Engineer: The target is uroporphyrin-III C-methyltransferase: MPNIELKRIYEEPQKTDGFRILVDKLWPRGIKKEDAAIDLWLKEIAPSDALRKWFDHDAQKWADFQKRYANELEEKNDLLDKIKEKAKEQKVTLLFASKETEHNNAVALLNILHHRTQ

The starting design is a 66-residue minibinder: SKEEIIAEIEEEKDYMYEVAMAYYEAAAEAEEAGDTELSAYLEDKYMEVNGELWDVYYLLEELESQ

Modelled complex:
């Protein structure tokens, strides 16, 4: 999906980010709302606390995490559609706080969005 | 027991999340209404509760990793 990118929220906001969506349940520590430059906080799309704790960024659980997260999102197609429709209009950047940049909820969400656009 | 203590902290965490969200929403409403002094106060309260909420998340991670 070339019109949707990922970025850590702690990186400097850029105009080239397009529409900025925070996809974490918890607001990033230490960032004021006015400094975050977030267009939409889509906290309802985040994985459940139980799933997040089970996963604990364990790379061996990555494939299973993505399956479980996709299952949680089966009831949230309206939120997925909101992201996809915005991406048709302009670039979308999904924001996340985790220091783990390869195996996190935002990466999983992007993969799920790609799968469903097949 | 440890499990009972963790469950109590989890319940407090959920409550703190709701309190943080209430401050977040109220600050947004005050800003929309043009009450910038109230909005700034509510945002300060939000940041305080949100910081405490992160501390509780870290505590739970530490307790559950033992």
């Amino acid at each position: 999906m070339p019109n949707i990118e990922l970025k850590r929220i702690y990186e400097e906001p850029q105009k080239t980010d397009g529409f900025r969506i925070l996809v974490d349940k918890l607001w990033p520590r230490g960032i004021k709302k006015e400094d975050a430059a977030i267009d939409l906080w889509l906290k309802e799309i985040a994985p459940s606390d139980a799933l997040r704790k089970w996963f604990d960024h364990d790379a061996q659980k990555w494939a299973d995490f993505q399956k479980r997260y996709a299952n949680e999102l089966e009831e949230k197609n309206d939120l997925l559609d909101k992201i996809k429709e915005k991406a048709k209009e302009q670039k979308v950047t999904l924001l996340f706080a985790s220091k783990e940049t390869e195996h996190n909820n935002a990466v999983a969400l992007l993969n799920i969005l790609h799968h469903r656009t097949q | 027991s440890k499990e009972e203590i963790i469950a109590e902290i989890e319940e407090e965490k959920d409550y703190m999340y709701e309190v943080a969200m209430a401050y977040y929403e109220a600050a947004a409403e005050a800003e929309e209404a043009g009450d910038t002094e109230l909005s700034a106060y509510l945002e300060d309260k939000y940041m305080e509760v949100n910081g405490e909420l992160w501390d509780v998340y870290y505590l739970l991670e530490e307790l559950e990793s033992q």

Where do they meet?

Analyst: The binder's two helices cover the target loop from Lys25 to Lys32, the nearby Lys33, Trp41 and Lys43, and a helical patch containing Asp49, Arg52 and Lys53. All structures and binding effects here are computed, with nothing measured.

Engineer: What do the binder replacements Tyr17 to Met and Glu64 to Tyr do?

Analyst: They are predicted to destabilize the complex severely. Tyr17 lies against target Lys25 and Leu26, hydrogen-bonding to the former's backbone, while Glu64 pairs with target Lys53. Neither new side chain offers the same polar chemistry, and the mutant cannot be placed reliably. The starting design remains the parent.

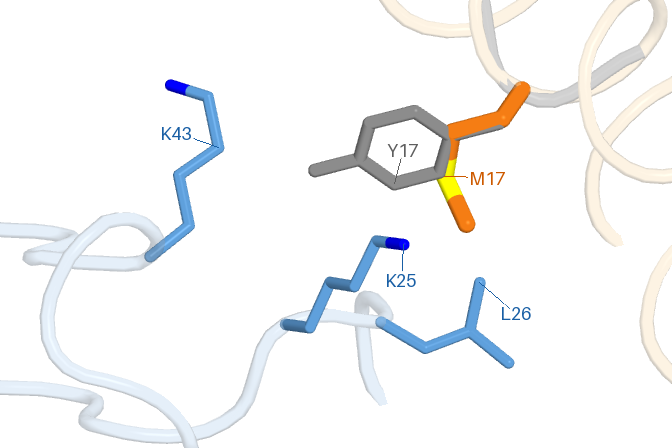
Tyr17 to Met, overlaid on the parent's pose near target Lys25, Leu26 and Lys43, with the old side chain gray, the new orange and target residues blue. Dashes in these pictures mark polar contacts in a single prediction; a bond that most other predictions lack is treated as absent in the text.

Engineer: And Tyr15 to Phe with Trp54 to His?

Analyst: This mutant is predicted to stabilize the complex and becomes the parent. The smaller His54 gives up target Pro28 but still touches Leu26 and Arg29 and bonds to the Trp27 backbone. Binder Tyr57 gains contact with target Asp49. Position 15 makes no lasting contact either way, though its contribution cannot be excluded.

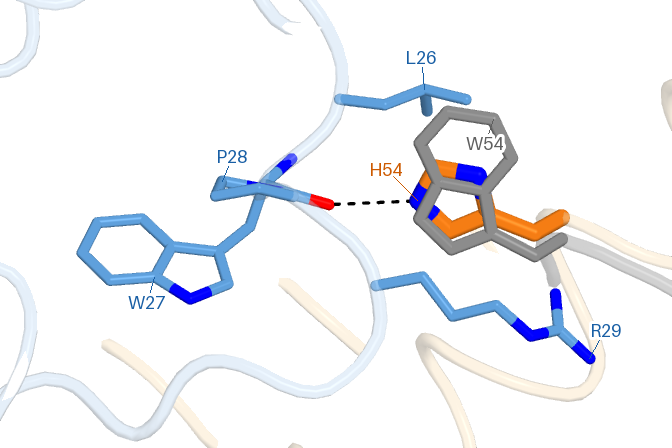
Trp54 to His beside target Leu26, Trp27, Pro28 and Arg29.

Engineer: What about Tyr46 to Phe?

Analyst: It is predicted to stabilize the complex greatly, and is carried forward. Tyrosine touches target Trp27, whereas phenylalanine reaches Trp41 too, suggesting that these tryptophans prefer a ring without a hydroxyl. Binder His54 also gains a hydrogen bond to the target Arg29 backbone, and binder Glu61 escapes the like charge of target Asp56.

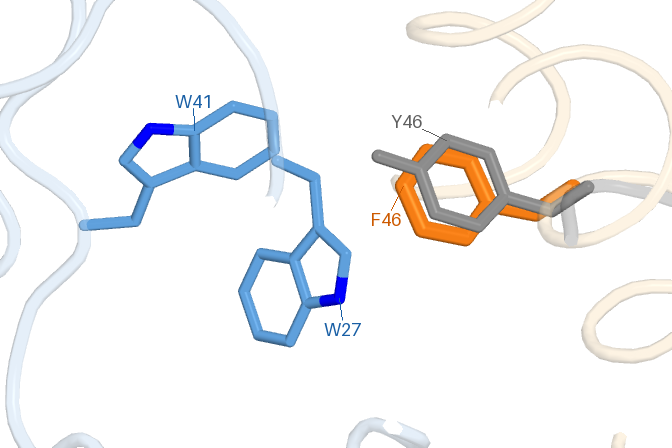
Tyr46 to Phe with target Trp27 and Trp41.

Engineer: Met47 to Tyr?

Analyst: Predicted stability hardly changes, so the parent stays. Methionine rests along target Gly30, Ile31 and Lys32. Tyrosine keeps only the last but bonds to the target Lys33 backbone, perhaps offsetting losses here and at binder Tyr24 and His54.

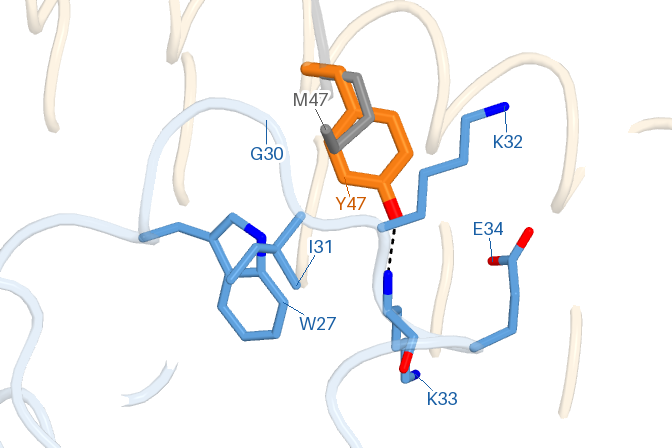
Met47 to Tyr along target Gly30 to Glu34.

Engineer: Glu8 to Ala with Tyr24 to Phe?

Analyst: The complex is predicted to be about as stable, and neither is kept. Position 8 has no steady partner, and either ring at 24 meets target Trp27, Lys33 and Trp41, so that hydroxyl seems dispensable.

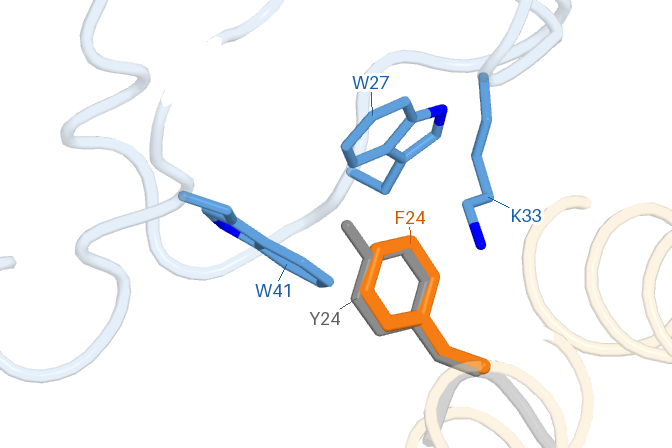
Tyr24 to Phe among target Trp27, Lys33 and Trp41.

Engineer: How does Lys13 to Ala fare?

Analyst: It is predicted to destabilize the complex sharply. The salt bridge to target Asp49 disappears and the binder shifts. Its Tyr57 stops hydrogen-bonding to that aspartate, and both Tyr57 and Glu61 lose target Arg52. The lysine probably anchors this end of the interface.

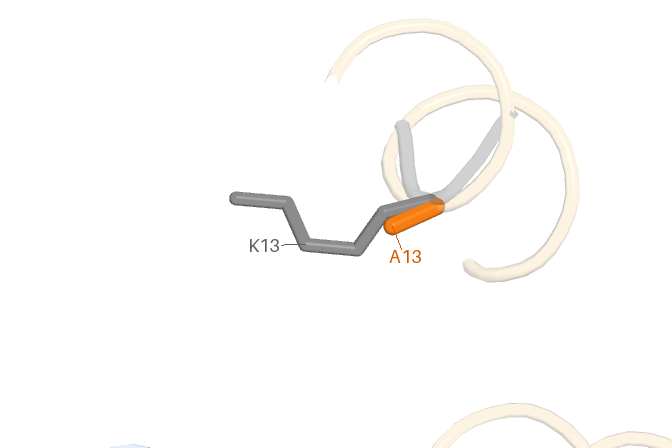
Lys13 to Ala, with the old binder overlaid on the new pose and no target residue near enough to draw.

Engineer: Tyr17 to Glu, Met21 to Trp and Met47 to Thr?

Analyst: Strong destabilization is predicted. Glu17 pairs with target Lys25 but sacrifices tyrosine's packing and backbone bond, and approaches the like charge of target Asp49. Trp21 retains methionine's partners, target Trp41 and Lys43, while the short Thr47 loses the loop. Any of the three could contribute.

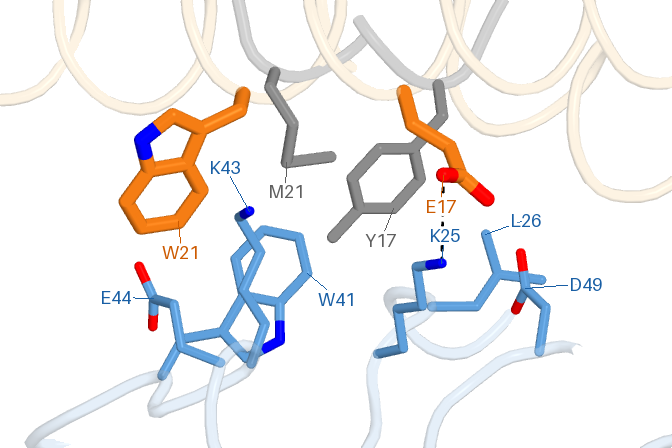
Met21 to Trp and Tyr17 to Glu near target Lys25, Trp41, Lys43 and Asp49.

Engineer: Tyr17 to Phe, His54 to Lys and Asp55 to Gln?

Analyst: Together they are predicted to destabilize the complex greatly, leaving no dependable placement. Phenylalanine lacks the hydroxyl that presumably bonds to the target Lys25 backbone. The others add a positive charge and remove a negative one beside target Arg29, which may repel it.

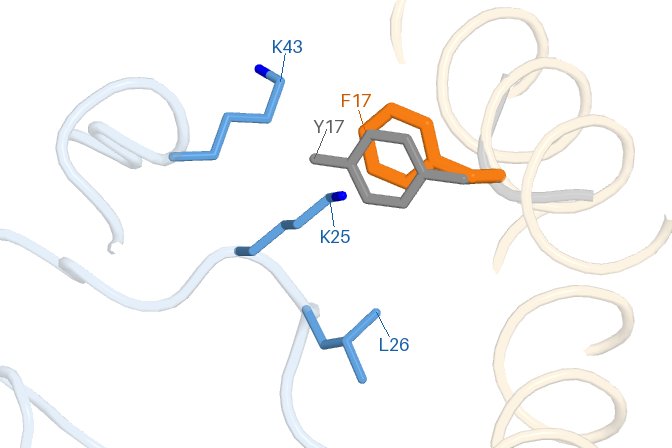
Tyr17 to Phe, overlaid on the parent's pose by target Lys25, Leu26 and Lys43.

Engineer: What happens with Tyr17 to Gln and Tyr24 to Phe?

Analyst: The prediction is a much less stable complex. Gln17 only grazes target Lys25, losing the backbone bond and target Leu26. Phe24 keeps its contacts and is tolerated in the earlier mutant, which points to position 17.

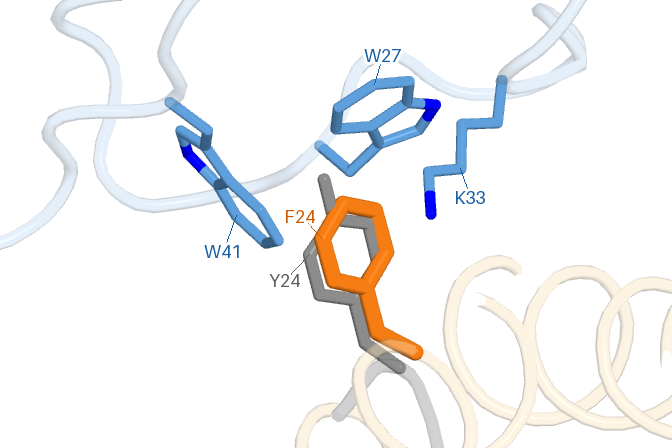
Tyr24 to Phe beside target Trp27, Lys33 and Trp41.

Engineer: Asn50 to Ser, Asp55 to Gln and Tyr57 to Asp?

Analyst: These are predicted to destabilize the complex heavily, and the binder's position becomes uncertain. Serine may be too short for asparagine's bond to the target Trp27 backbone, and glutamine cannot form a salt bridge with target Arg29. Asp57 would put an acid where tyrosine bonds to target Asp49.

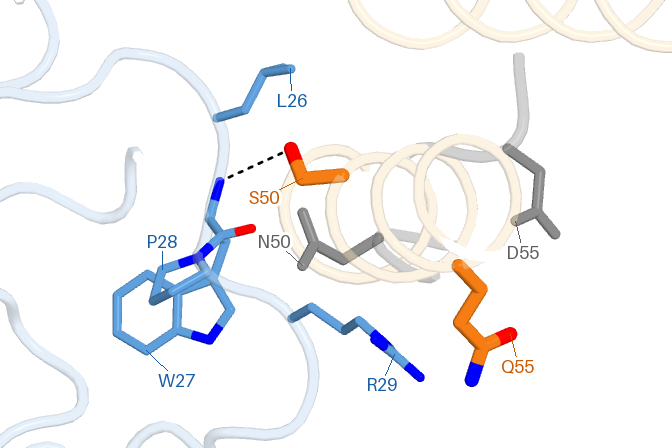
Asn50 to Ser and Asp55 to Gln along target Leu26 to Arg29.

Engineer: Tyr24 to Phe, Asn50 to Arg and Glu61 to Asp?

Analyst: Severe destabilization is expected, with no trustworthy arrangement to inspect. Arginine may be too bulky where Asn50 meets target Trp27, and its charge may not suit this basic loop. Shortening Glu61, the partner of target Arg52, could also matter.

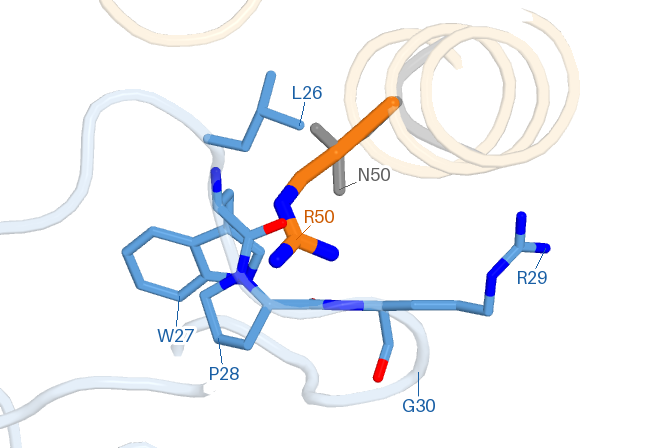
Asn50 to Arg, overlaid on the parent's pose along target Leu26 to Gly30.

Engineer: Met47 to Tyr, Tyr58 to Asp and Glu61 to Asp?

Analyst: This combination is predicted to stabilize the complex and becomes the parent. Where Tyr58 has no steady partner, Asp58 forms a salt bridge with target Arg29. Asp61 preserves the bridge to target Arg52, and Tyr47 again trades packing for a bond to the target Lys33 backbone. Since Tyr47 alone is neutral, the new charge pair is a plausible cause, though it is not isolated.

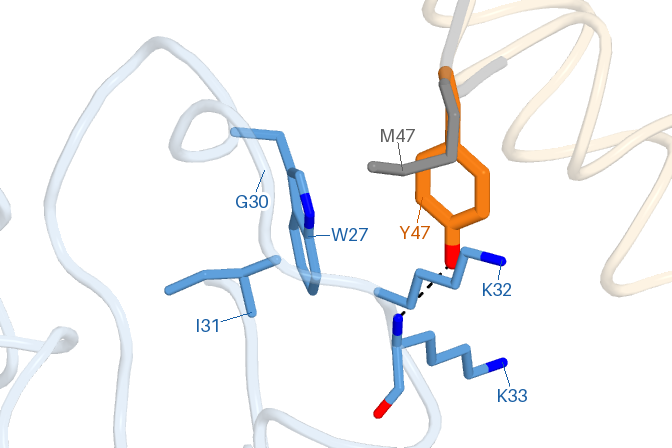
Met47 to Tyr near target Trp27 and Gly30 to Lys33.

Engineer: And Asp55 to Glu?

Analyst: Predicted stability is essentially unchanged, and Asp55 stays. Glutamate loses the bridge to target Arg29, and the backbone of binder His54 loses its bond to that arginine. Binder Asp58 may make a second acid unnecessary.

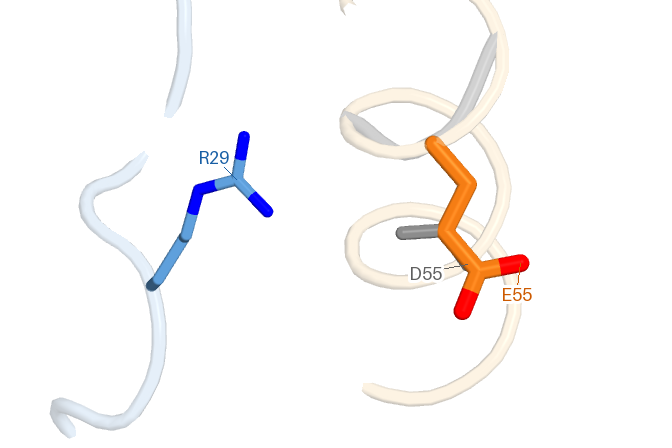
Asp55 to Glu beside target Arg29.

Engineer: Lys13 to Glu, Tyr47 to Glu and His54 to Tyr?

Analyst: They are predicted to destabilize the complex strongly. Glu13 abandons target Asp49 for Lys53, Glu47 only brushes target Lys32 and Lys33, and binder Asp61 loses target Arg52. Tyr54 touches more of the loop than histidine does, without rescuing the mutant.

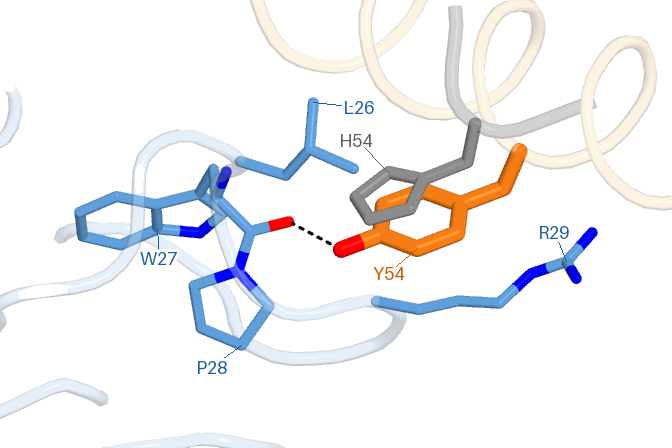
His54 to Tyr against target Leu26, Trp27, Pro28 and Arg29.

Engineer: What about Tyr24 to Phe alone?

Analyst: It is predicted to leave stability much the same, so the parent stands. Phenylalanine keeps target Trp41 and adds Trp27, to no evident benefit.

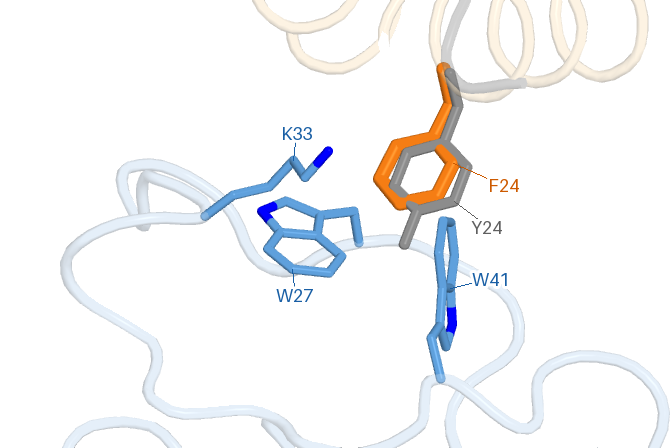
Tyr24 to Phe with target Trp27, Lys33 and Trp41.

Engineer: His54 to Trp, Asp58 to Tyr and Glu64 to Asp?

Analyst: This mutant is predicted to destabilize the complex. Tyr58 merely skims target Arg29 in place of a salt bridge, and position 54 loses its backbone bond to that arginine, although binder Gly51 gains one. Asp64 still pairs with target Lys53, so the changes around the arginine seem likelier causes.

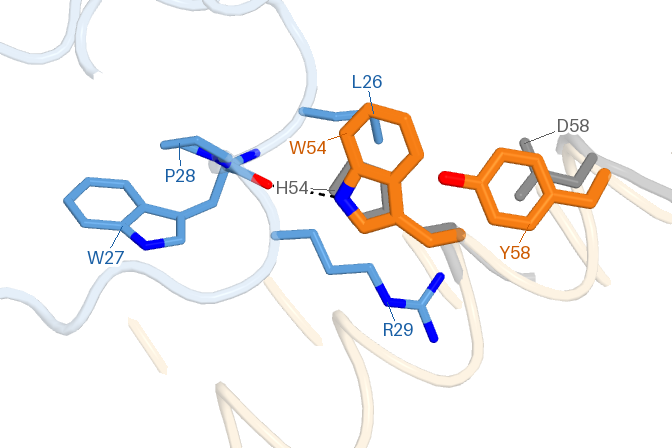
His54 to Trp and Asp58 to Tyr along target Leu26 to Arg29.

Engineer: Asp55 to Asn, Tyr57 to Leu and Glu64 to Thr?

Analyst: A less stable complex is predicted. Asn55 hydrogen-bonds to target Arg29 without the charge pairing, Leu57 keeps target Leu26 but loses Asp49, and Thr64 releases target Lys53. Binder Asp61 also loses target Arg52, so a thinner polar network may be responsible.

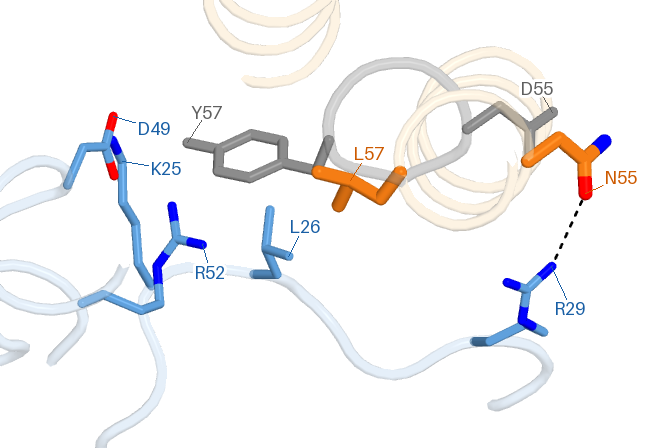
Tyr57 to Leu and Asp55 to Asn near target Leu26, Arg29, Asp49 and Arg52.

Engineer: Lys13 to Thr, Tyr47 to Val and His54 to Met?

Analyst: These are predicted to destabilize the complex drastically, and no reliable placement emerges. Threonine lacks the charge to pair with target Asp49, while the valine and methionine side chains cannot reproduce the bonds to the target Lys33 and Trp27 backbones. Each loss may contribute.

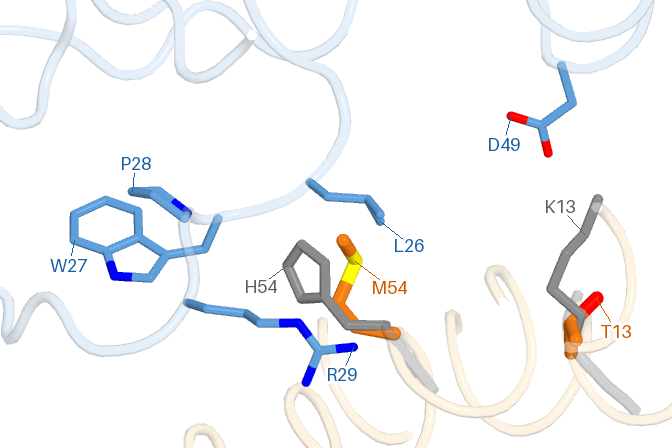
His54 to Met and Lys13 to Thr, overlaid on the parent's pose near target Leu26 to Arg29 and Asp49.

Engineer: Which design is best overall?

Analyst: The one carrying Phe15, Phe46, Tyr47, His54, Asp58 and Asp61: SKEEIIAEIEEEKDFMYEVAMAYYEAAAEAEEAGDTELSAYLEDKFYEVNGELHDVYDLLDELESQ

Its complex is predicted to be far more stable than the starting one, with a confidently modelled interface.

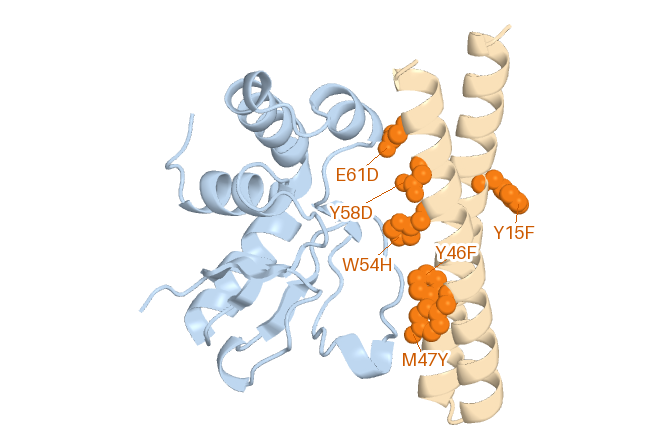
The final complex, with the target pale blue, the binder pale orange and side chains that differ from the start as orange spheres.

Engineer: What does this target want from a binder?

Analyst: The predictions most clearly favor phenylalanine at 46 against target Trp27 and Trp41, and lysine at 13 opposite target Asp49. Combined replacements suggest keeping hydrogen-bond donors for the target loop's backbone, namely binder Tyr17, Asn50 and His54, plus Tyr57 to span target Leu26 and Asp49. They also favor acids at 58, 61 and 64, facing target Arg29, Arg52 and Lys53. Binder position 24 accepts Tyr or Phe, 47 accepts Met or Tyr, and 55 accepts either acid when Asp58 is present. The predictions argue against a hydroxyl at 46, losing the positive charge at 13 and, less directly, replacing Tyr17 or placing like charges opposite target Arg29 or Asp49.